# Side-chain changes in a minibinder against a Paenibacillus LytTR-type domain

A strand proline, flanked by a phenylalanine and a leucine, marked the site examined on the HTH LytTR-type domain-containing protein from Paenibacillus. Around it lay further nonpolar side chains, charged residues and backbone groups available for hydrogen bonding.

Target sequence: MNIPVMDIEIKEVKMISVDEVQYIVRSGNNGSIQKVSTENGEYRILSETEFVKYLTDTGQLKVSDGGVAVNLKKVKRIDPMNRKLVFSEGKEASVSTARFKEIEEEIMNLT

Starting binder sequence: SRIVARLEARLDEVEARIVSLNAQYLALIKQGPPGSDPRVVELERLIAEALAEFNRVYRELKAQ

Here is the predicted structure of the unmutated complex.
């Protein structure tokens, strides 16, 4: 499935595949902005908040921290000291203390 | 300027159309059709056209 996004730097819009998503972080006033990290850049989602909820409800993304949803299949390594998931190009997403063990186990089961 | 205001209004219209089309796409996907379903293909085409229009209008706005 595909997601309409705006490139944060150049302001051009396009479709990306969910498979390209490394993680999504809510930001901005009241969490109204959803930023997407991919190997090819960072984007803002051009859709309502229900899209990310659908991805987490169907297990395509996993909630790792408050306002953070990650693609566990894209994780390159785990940084347990800082509770971070490391993706391509050194991009990082946070994991709450409460979720860290579960997420670590899920990632190990994927490999 | 009047040209800039017109282009900004058009960008708002096209962005609203992208959001509306994506909501229809999500509602359809939740029903579980195959990716080859003609309704899925048509919505993806319409979204792609709206994205292209947004980029065209934005480039014209930047040229002002």
């Amino acid at each position: 499935m595909n997601i309409p996004v705006m490139d944060i730097e150049i302001k051009e819009v396009k479709m990306i595949s969910v498979d390209e998503v490394q993680y999504i972080v809510r930001s901005g006033n009241n969490g109204s902005i959803q930023k997407v990290s991919t190997e090819n850049g960072e984007y803002r989602i051009l859709s309502e908040t229900e899209f990310v909820k659908y991805l987490t409800d169907t297990g395509q993304l996993k909630v790792s921290d408050g306002g953070v949803a990650v693609n566990l299949k894209k994780v390159k390594r785990i940084d347990p000291m800082n509770r971070k998931l490391v993706f391509s190009e050194g991009k990082e997403a946070s994991v709450s203390t409460a979720r860290f063990k579960e997420i670590e186990e899920e990632i190990m089961n994927l490999t | 300027s009047r040209i800039v205001a017109r282009l900004e209004a058009r960008l708002d219209e096209v962005e609203a159309r992208i959001v509306s089309l994506n909501a229809q796409y999500l509602a359809l996907i939740k029903q579980g059709p195959p990716g080859s379903d003609p309704r899925v293909v048509e919505l993806e085409r319409l979204i792609a056209e709206a994205l292209a229009e947004f980029n065209r209008v934005y480039r014209e706005l930047k040229a002002q």

The 64-residue binder laid its first helix across target Pro4, Phe51 and Tyr54, and its second along the target stretch from Lys11 to Met15. Every structure and effect on binding described here was computed rather than measured. Each design was made from, and compared with, the current lead, the best sequence up to that point.

## 1. Phe54Tyr

Phe54Tyr, in the binder's second helix, gave a large predicted gain and became the current lead. Both rings rested against target Met6 and Val13. Tyrosine adds a hydroxyl, but no new hydrogen bond appeared, so the contacts did not explain the gain.

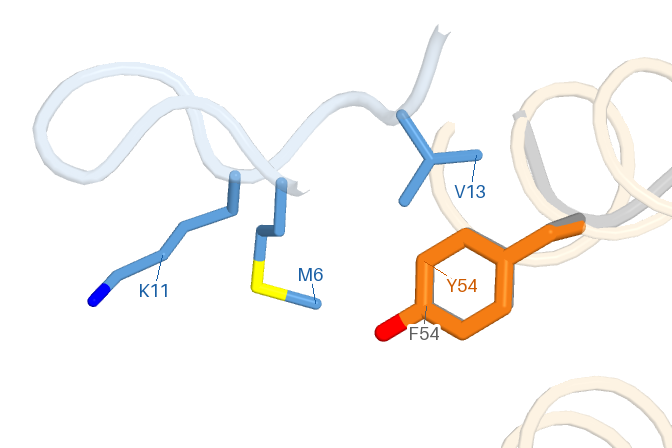
Phe54Tyr, with the old side chain in gray, the new one in orange, and target Met6, Lys11 and Val13 in blue. The close-ups each come from a single predicted structure, whose polar contacts are dashed; only those that persist from model to model count as bonds in the text.

## 2. Tyr25Arg and Pro33Val

Together, Tyr25Arg and Pro33Val improved predicted binding, and both joined Tyr54 in the current lead. In the first helix, Arg25 kept the tyrosine's hydrogen bond to the backbone of target Asn2, while loop position 33 made no lasting contact before or after. Elsewhere, binder Val19 gained contact with target Leu46 and Ser47, binder Asn22 formed a hydrogen bond to Ser47, and binder Ile47 drew away from target Met15. The first helix may have settled more closely, but neither change could be credited alone.

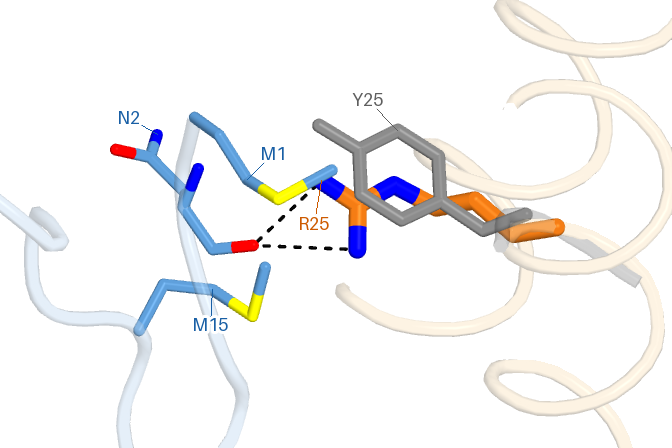
Tyr25Arg beside target Met1, Asn2 and Met15.

## 3. Tyr58His

Predicted binding was essentially unchanged by Tyr58His, and the current lead stood. Histidine lay against target Lys11 as tyrosine had, suggesting that a smaller ring sufficed at this position late in the second helix.

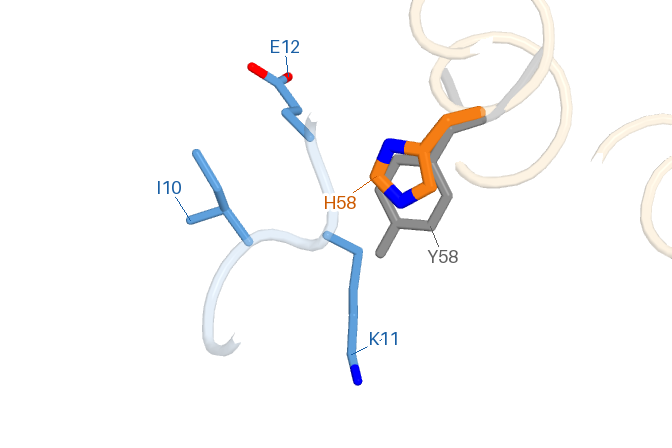
Tyr58His with target Ile10, Lys11 and Glu12.

## 4. Ile18Met and Tyr54Ile

Combining Ile18Met with Tyr54Ile caused a large predicted loss, and neither was kept. Met18 preserved the first helix's contacts with target Pro4 and Leu46, whereas Ile54 reached target Val13 but no longer Met6. Binder Glu15 lost its salt bridge to target Arg44, and both it and Val19 left target Leu46. New contacts, from binder Ile47 to target Met15 and binder Lys62 to the target Ile10 backbone, did not compensate. Removal of the ring was a plausible cause, though not an isolated one.

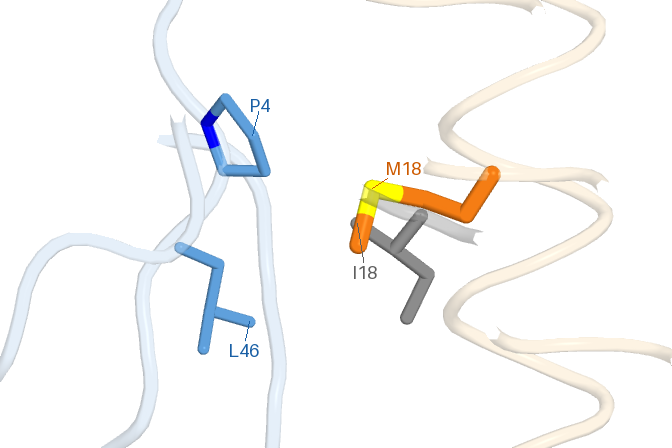
Ile18Met with target Pro4 and Leu46.

## 5. Ala23Val and Ile47Val

The predicted effect of Ala23Val with Ile47Val was negative, so the pair was dropped. In the first helix, Val23 pressed against target Glu48, which alanine had only grazed; in the second, position 47 stayed at the fringe of target Met15. A larger nonpolar group may have suited the carboxylate poorly, although either change could have been responsible.

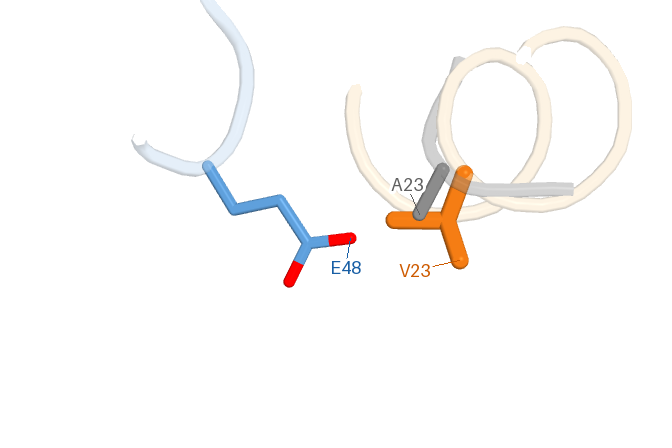
Ala23Val next to target Glu48.

## 6. Tyr54Lys

Tyr54Lys was predicted to be very harmful and was not retained. The binder's tyrosine had bridged target Met6 and Val13, whereas the lysine design could not be placed reliably on the target, leaving its contacts unknown. A flexible, charged side chain was presumably a poor substitute for a ring on this nonpolar patch.

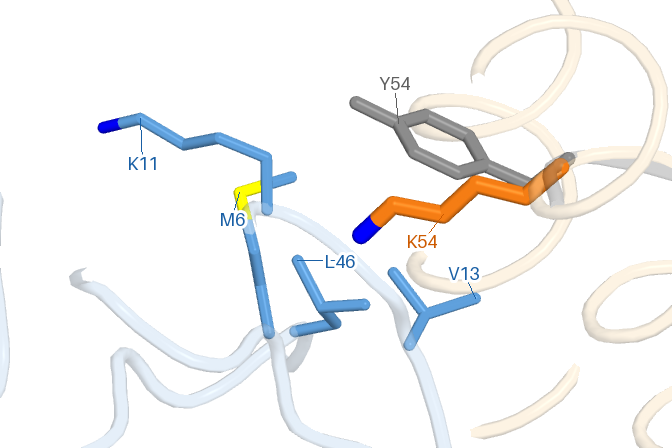
Tyr54Lys laid onto the earlier design's pose, with target Met6, Lys11, Val13 and Leu46.

## 7. Val14Ile

Val14Ile made no appreciable difference to predicted binding, and valine stayed. Neither residue at this first-helix position engaged the target consistently, which probably explained why an extra carbon mattered so little.

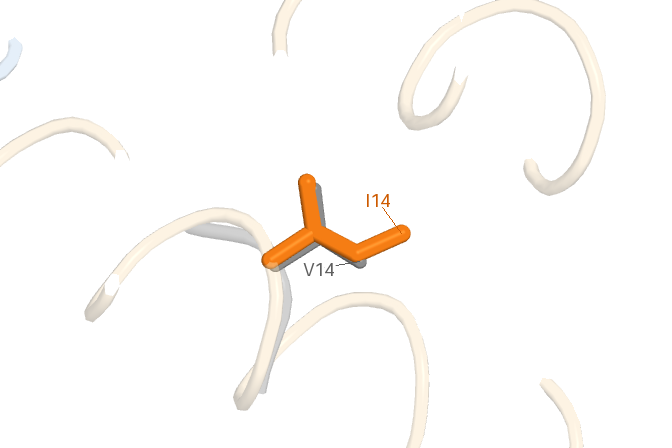
Val14Ile, with no target residue near enough to be drawn.

## 8. Tyr54Phe

The reversal Tyr54Phe was predicted to be harmless, though the current lead kept tyrosine. Either ring again covered target Met6 and Val13. This contrasted with design 1, where the opposite change brought a large predicted gain. The hydroxyl may have mattered less once Arg25 and Val33 were present, but the contacts offered no explanation.

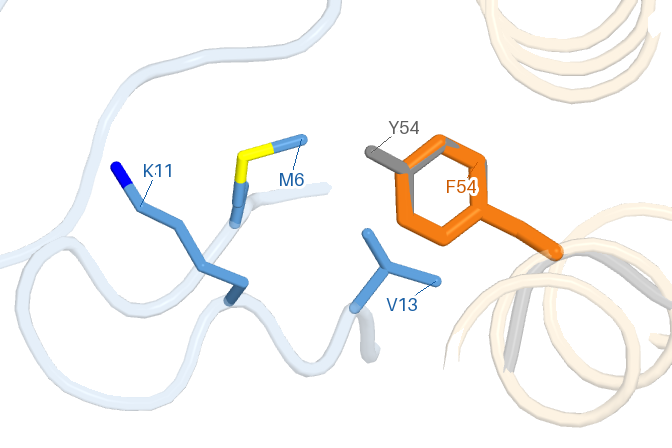
Tyr54Phe with target Met6, Lys11 and Val13.

## 9. Asn55His and Tyr58Asn

Asn55His and Tyr58Asn, both in the second helix, together reduced predicted binding and were set aside. Asn55 had touched target Glu12 and hydrogen-bonded to the backbone of Val13; histidine maintained neither interaction. Asn58 replaced the tyrosine's packing against target Lys11 with a hydrogen bond to its backbone. That bond apparently failed to offset the lost contacts, although the two changes were not separated.

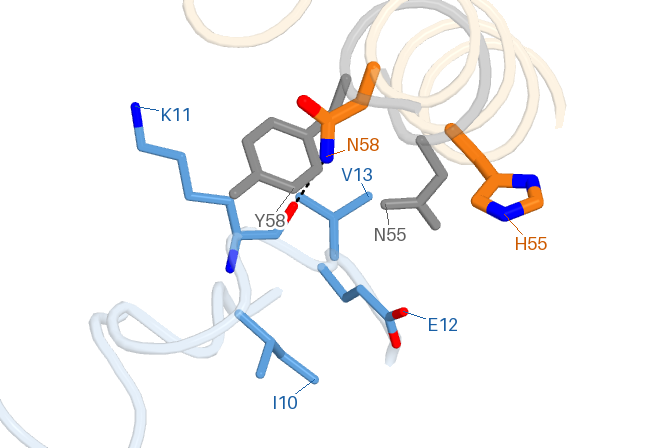
Asn55His and Tyr58Asn along target Ile10, Lys11, Glu12 and Val13.

## 10. Asn22Ser

With Asn22Ser, predicted binding stayed about level, and asparagine was retained. Serine gave up the contact with target Pro4 but kept the hydrogen bond to target Ser47. The polar interaction therefore seemed the more important role of this first-helix position.

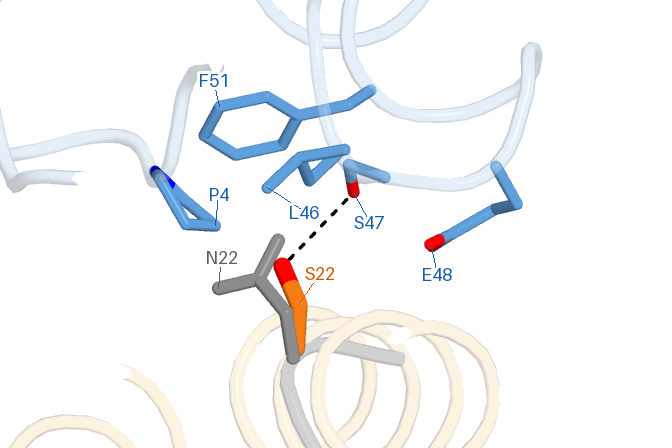
Asn22Ser among target Pro4, Leu46, Ser47, Glu48 and Phe51.

## 11. Ile29Phe and Asn55Tyr

Ile29Phe paired with Asn55Tyr had a strongly negative predicted effect, leaving the current lead in place. Near the end of the first helix, Phe29 met target Met1 and Tyr54 as isoleucine had. Tyr55, however, lost both the contact with target Glu12 and the bond to the Val13 backbone. As in design 9, a ring seemed unable to replace the short amide, but a cost from Phe29 could not be excluded.

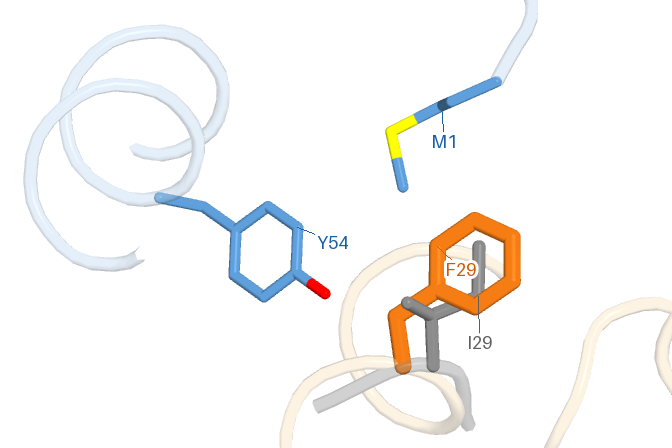
Ile29Phe with target Met1 and Tyr54.

## 12. Asn22Leu

Asn22Leu sharply reduced predicted binding and was discarded. Leucine touched target Pro4 and Leu46, but its side chain could not hydrogen-bond to Ser47. The disturbance spread along the helix: binder Glu15 lost target Arg44 and Leu46, and binder Ile18 lost Pro4. Set against the tolerated serine, this suggested that the hydrogen bond helped to position the first helix.

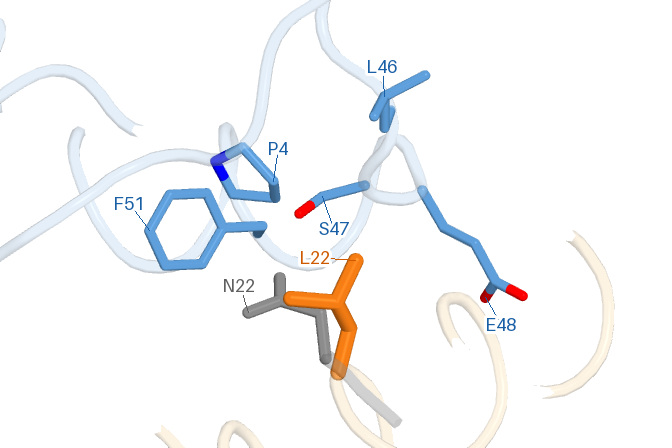
Asn22Leu among target Pro4, Leu46, Ser47, Glu48 and Phe51.

## 13. Asn22Trp and Arg25Tyr

Asn22Trp with Arg25Tyr produced a large predicted loss, and neither was carried forward. Tryptophan spread over target Asn2, Ile3, Pro4, Ser47 and Phe51 without the hydrogen bond to Ser47. Tyr25 only brushed Asn2, whose backbone arginine had bonded. Because tyrosine had made that bond in the starting design, the bulky tryptophan nearby may have displaced it.

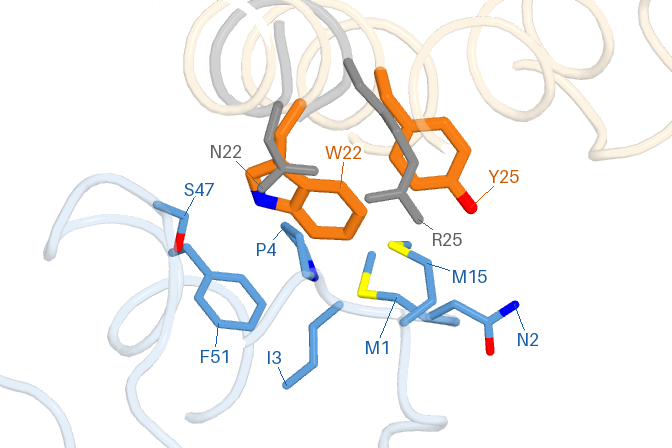
Asn22Trp and Arg25Tyr with target residues including Asn2, Ile3, Pro4, Ser47 and Phe51.

## 14. Leu26Trp and Lys30His

The first-helix pair Leu26Trp and Lys30His was predicted to be harmful and was not adopted. Leu26 had contacted both Phe51 and Tyr54 on the target helix, whereas tryptophan reached only Phe51. His30 kept the lysine's contact with target Tyr54. Leucine may have fitted the two rings better than a rigid indole, though the histidine could also have contributed.

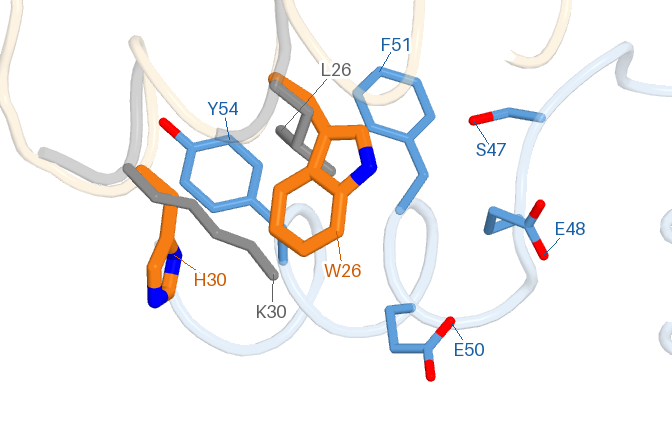
Leu26Trp and Lys30His with target Ser47, Glu48, Glu50, Phe51 and Tyr54.

## 15. Tyr58Glu

Tyr58Glu had a neutral predicted effect, so tyrosine remained. Glutamate still lay against target Lys11, without forming a salt bridge, and binder Lys62 gained a hydrogen bond to the backbone of target Ile10. Together with the histidine result, this implied that position 58 did not require a ring.

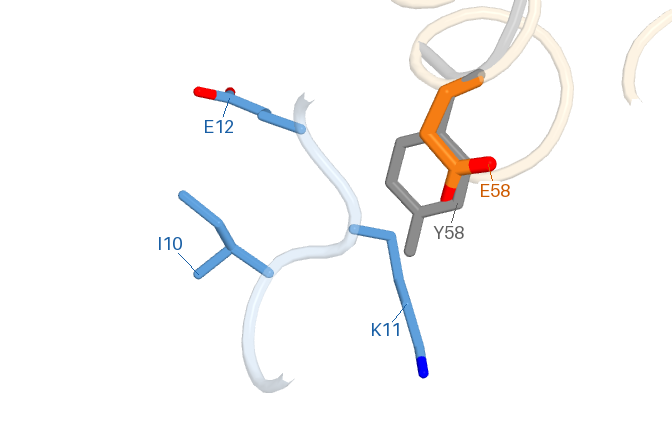
Tyr58Glu with target Ile10, Lys11 and Glu12.

## 16. Glu15Trp and Ile47Lys

Glu15Trp and Ile47Lys together greatly reduced predicted binding and were rejected. The modelled binder moved to another surface. Glu15 had paired with target Arg44 and touched Leu46, whereas Trp15 met target Ile78, Ile107 and Met108 and hydrogen-bonded to Thr111. Binder position 47, formerly just grazing target Met15, now touched Met108 and formed a salt bridge with target Glu105. These contacts belonged to a different pose, perhaps adopted because the changes disfavored the original one.

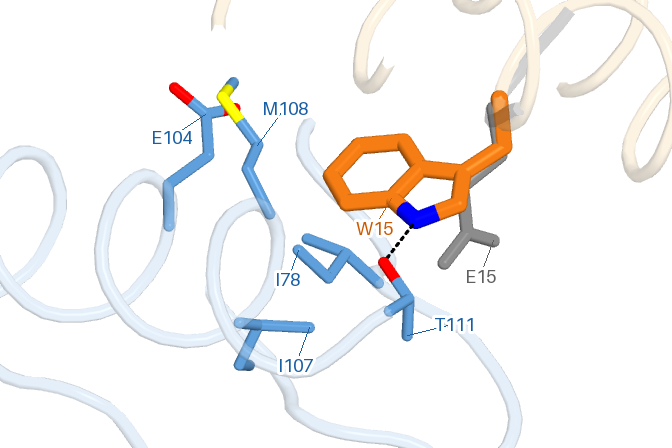
Glu15Trp, with the old binder laid onto the new pose, near target Ile78, Glu104, Ile107, Met108 and Thr111.

## 17. Asn22Trp

Asn22Trp alone brought a predicted loss and was not kept. The indole covered target Met1 through Pro4, Ser47 and Phe51, but the hydrogen bond to Ser47 disappeared, as did that from binder Arg25 to target Asn2. Broader contact apparently did not repay the lost bonds, though it may have made tryptophan less costly than leucine. The loss was also milder than in design 13, favoring arginine over tyrosine at position 25, at least beside Trp22.

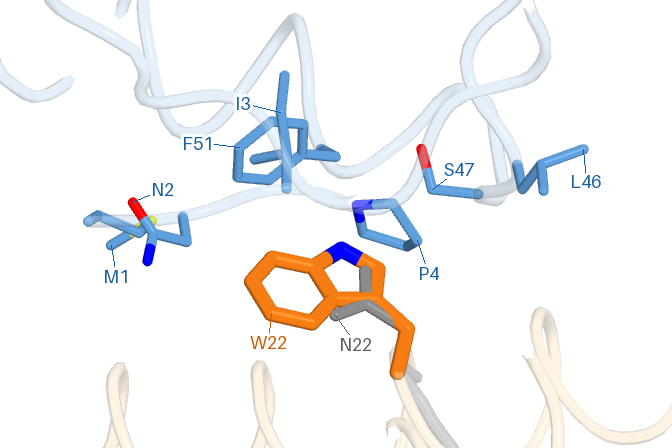
Asn22Trp with target Met1, Asn2, Ile3, Pro4, Leu46, Ser47 and Phe51.

## The final design and the target's preferences

Design 2, carrying Phe54Tyr, Tyr25Arg and Pro33Val, was the best overall. Its predicted binding was greatly improved over the start, and its interface was modelled with confidence.

Final binder sequence: SRIVARLEARLDEVEARIVSLNAQRLALIKQGVPGSDPRVVELERLIAEALAEYNRVYRELKAQ

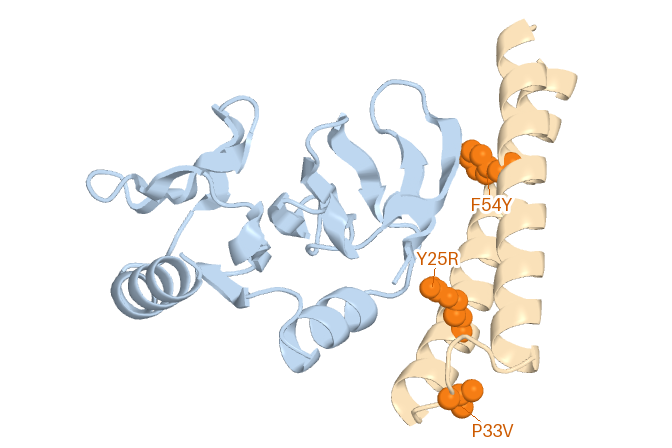
The final complex, with the target in pale blue, the binder in pale orange and side chains differing from the start as orange spheres.

On the first helix, the predictions favored a small polar residue at position 22, asparagine or serine, hydrogen-bonded to target Ser47. Around it, binder Ile18 and Val19 covered the target patch of Pro4, Leu46 and Ser47, while Leu26, Ile29 and Lys30 gathered around target Tyr54. Binder Glu15 paired with target Arg44, and binder Arg25 bonded to the target Asn2 backbone. Evidence for these surrounding positions came mostly from contacts and paired changes, and was less certain.

On the second helix, the predictions favored an aromatic ring at position 54 over target Met6 and Val13, and probably Asn55 for its bond to the target backbone. Binder Leu51 lay along target Val13 to Met15 but was never varied, while position 58 tolerated histidine and glutamate. The predictions argued against lysine at 54 and leucine or tryptophan at 22, and more tentatively against isoleucine at 54 and rings at 15, 26 or 55. Overall, they favored close nonpolar packing that left the existing hydrogen bonds intact.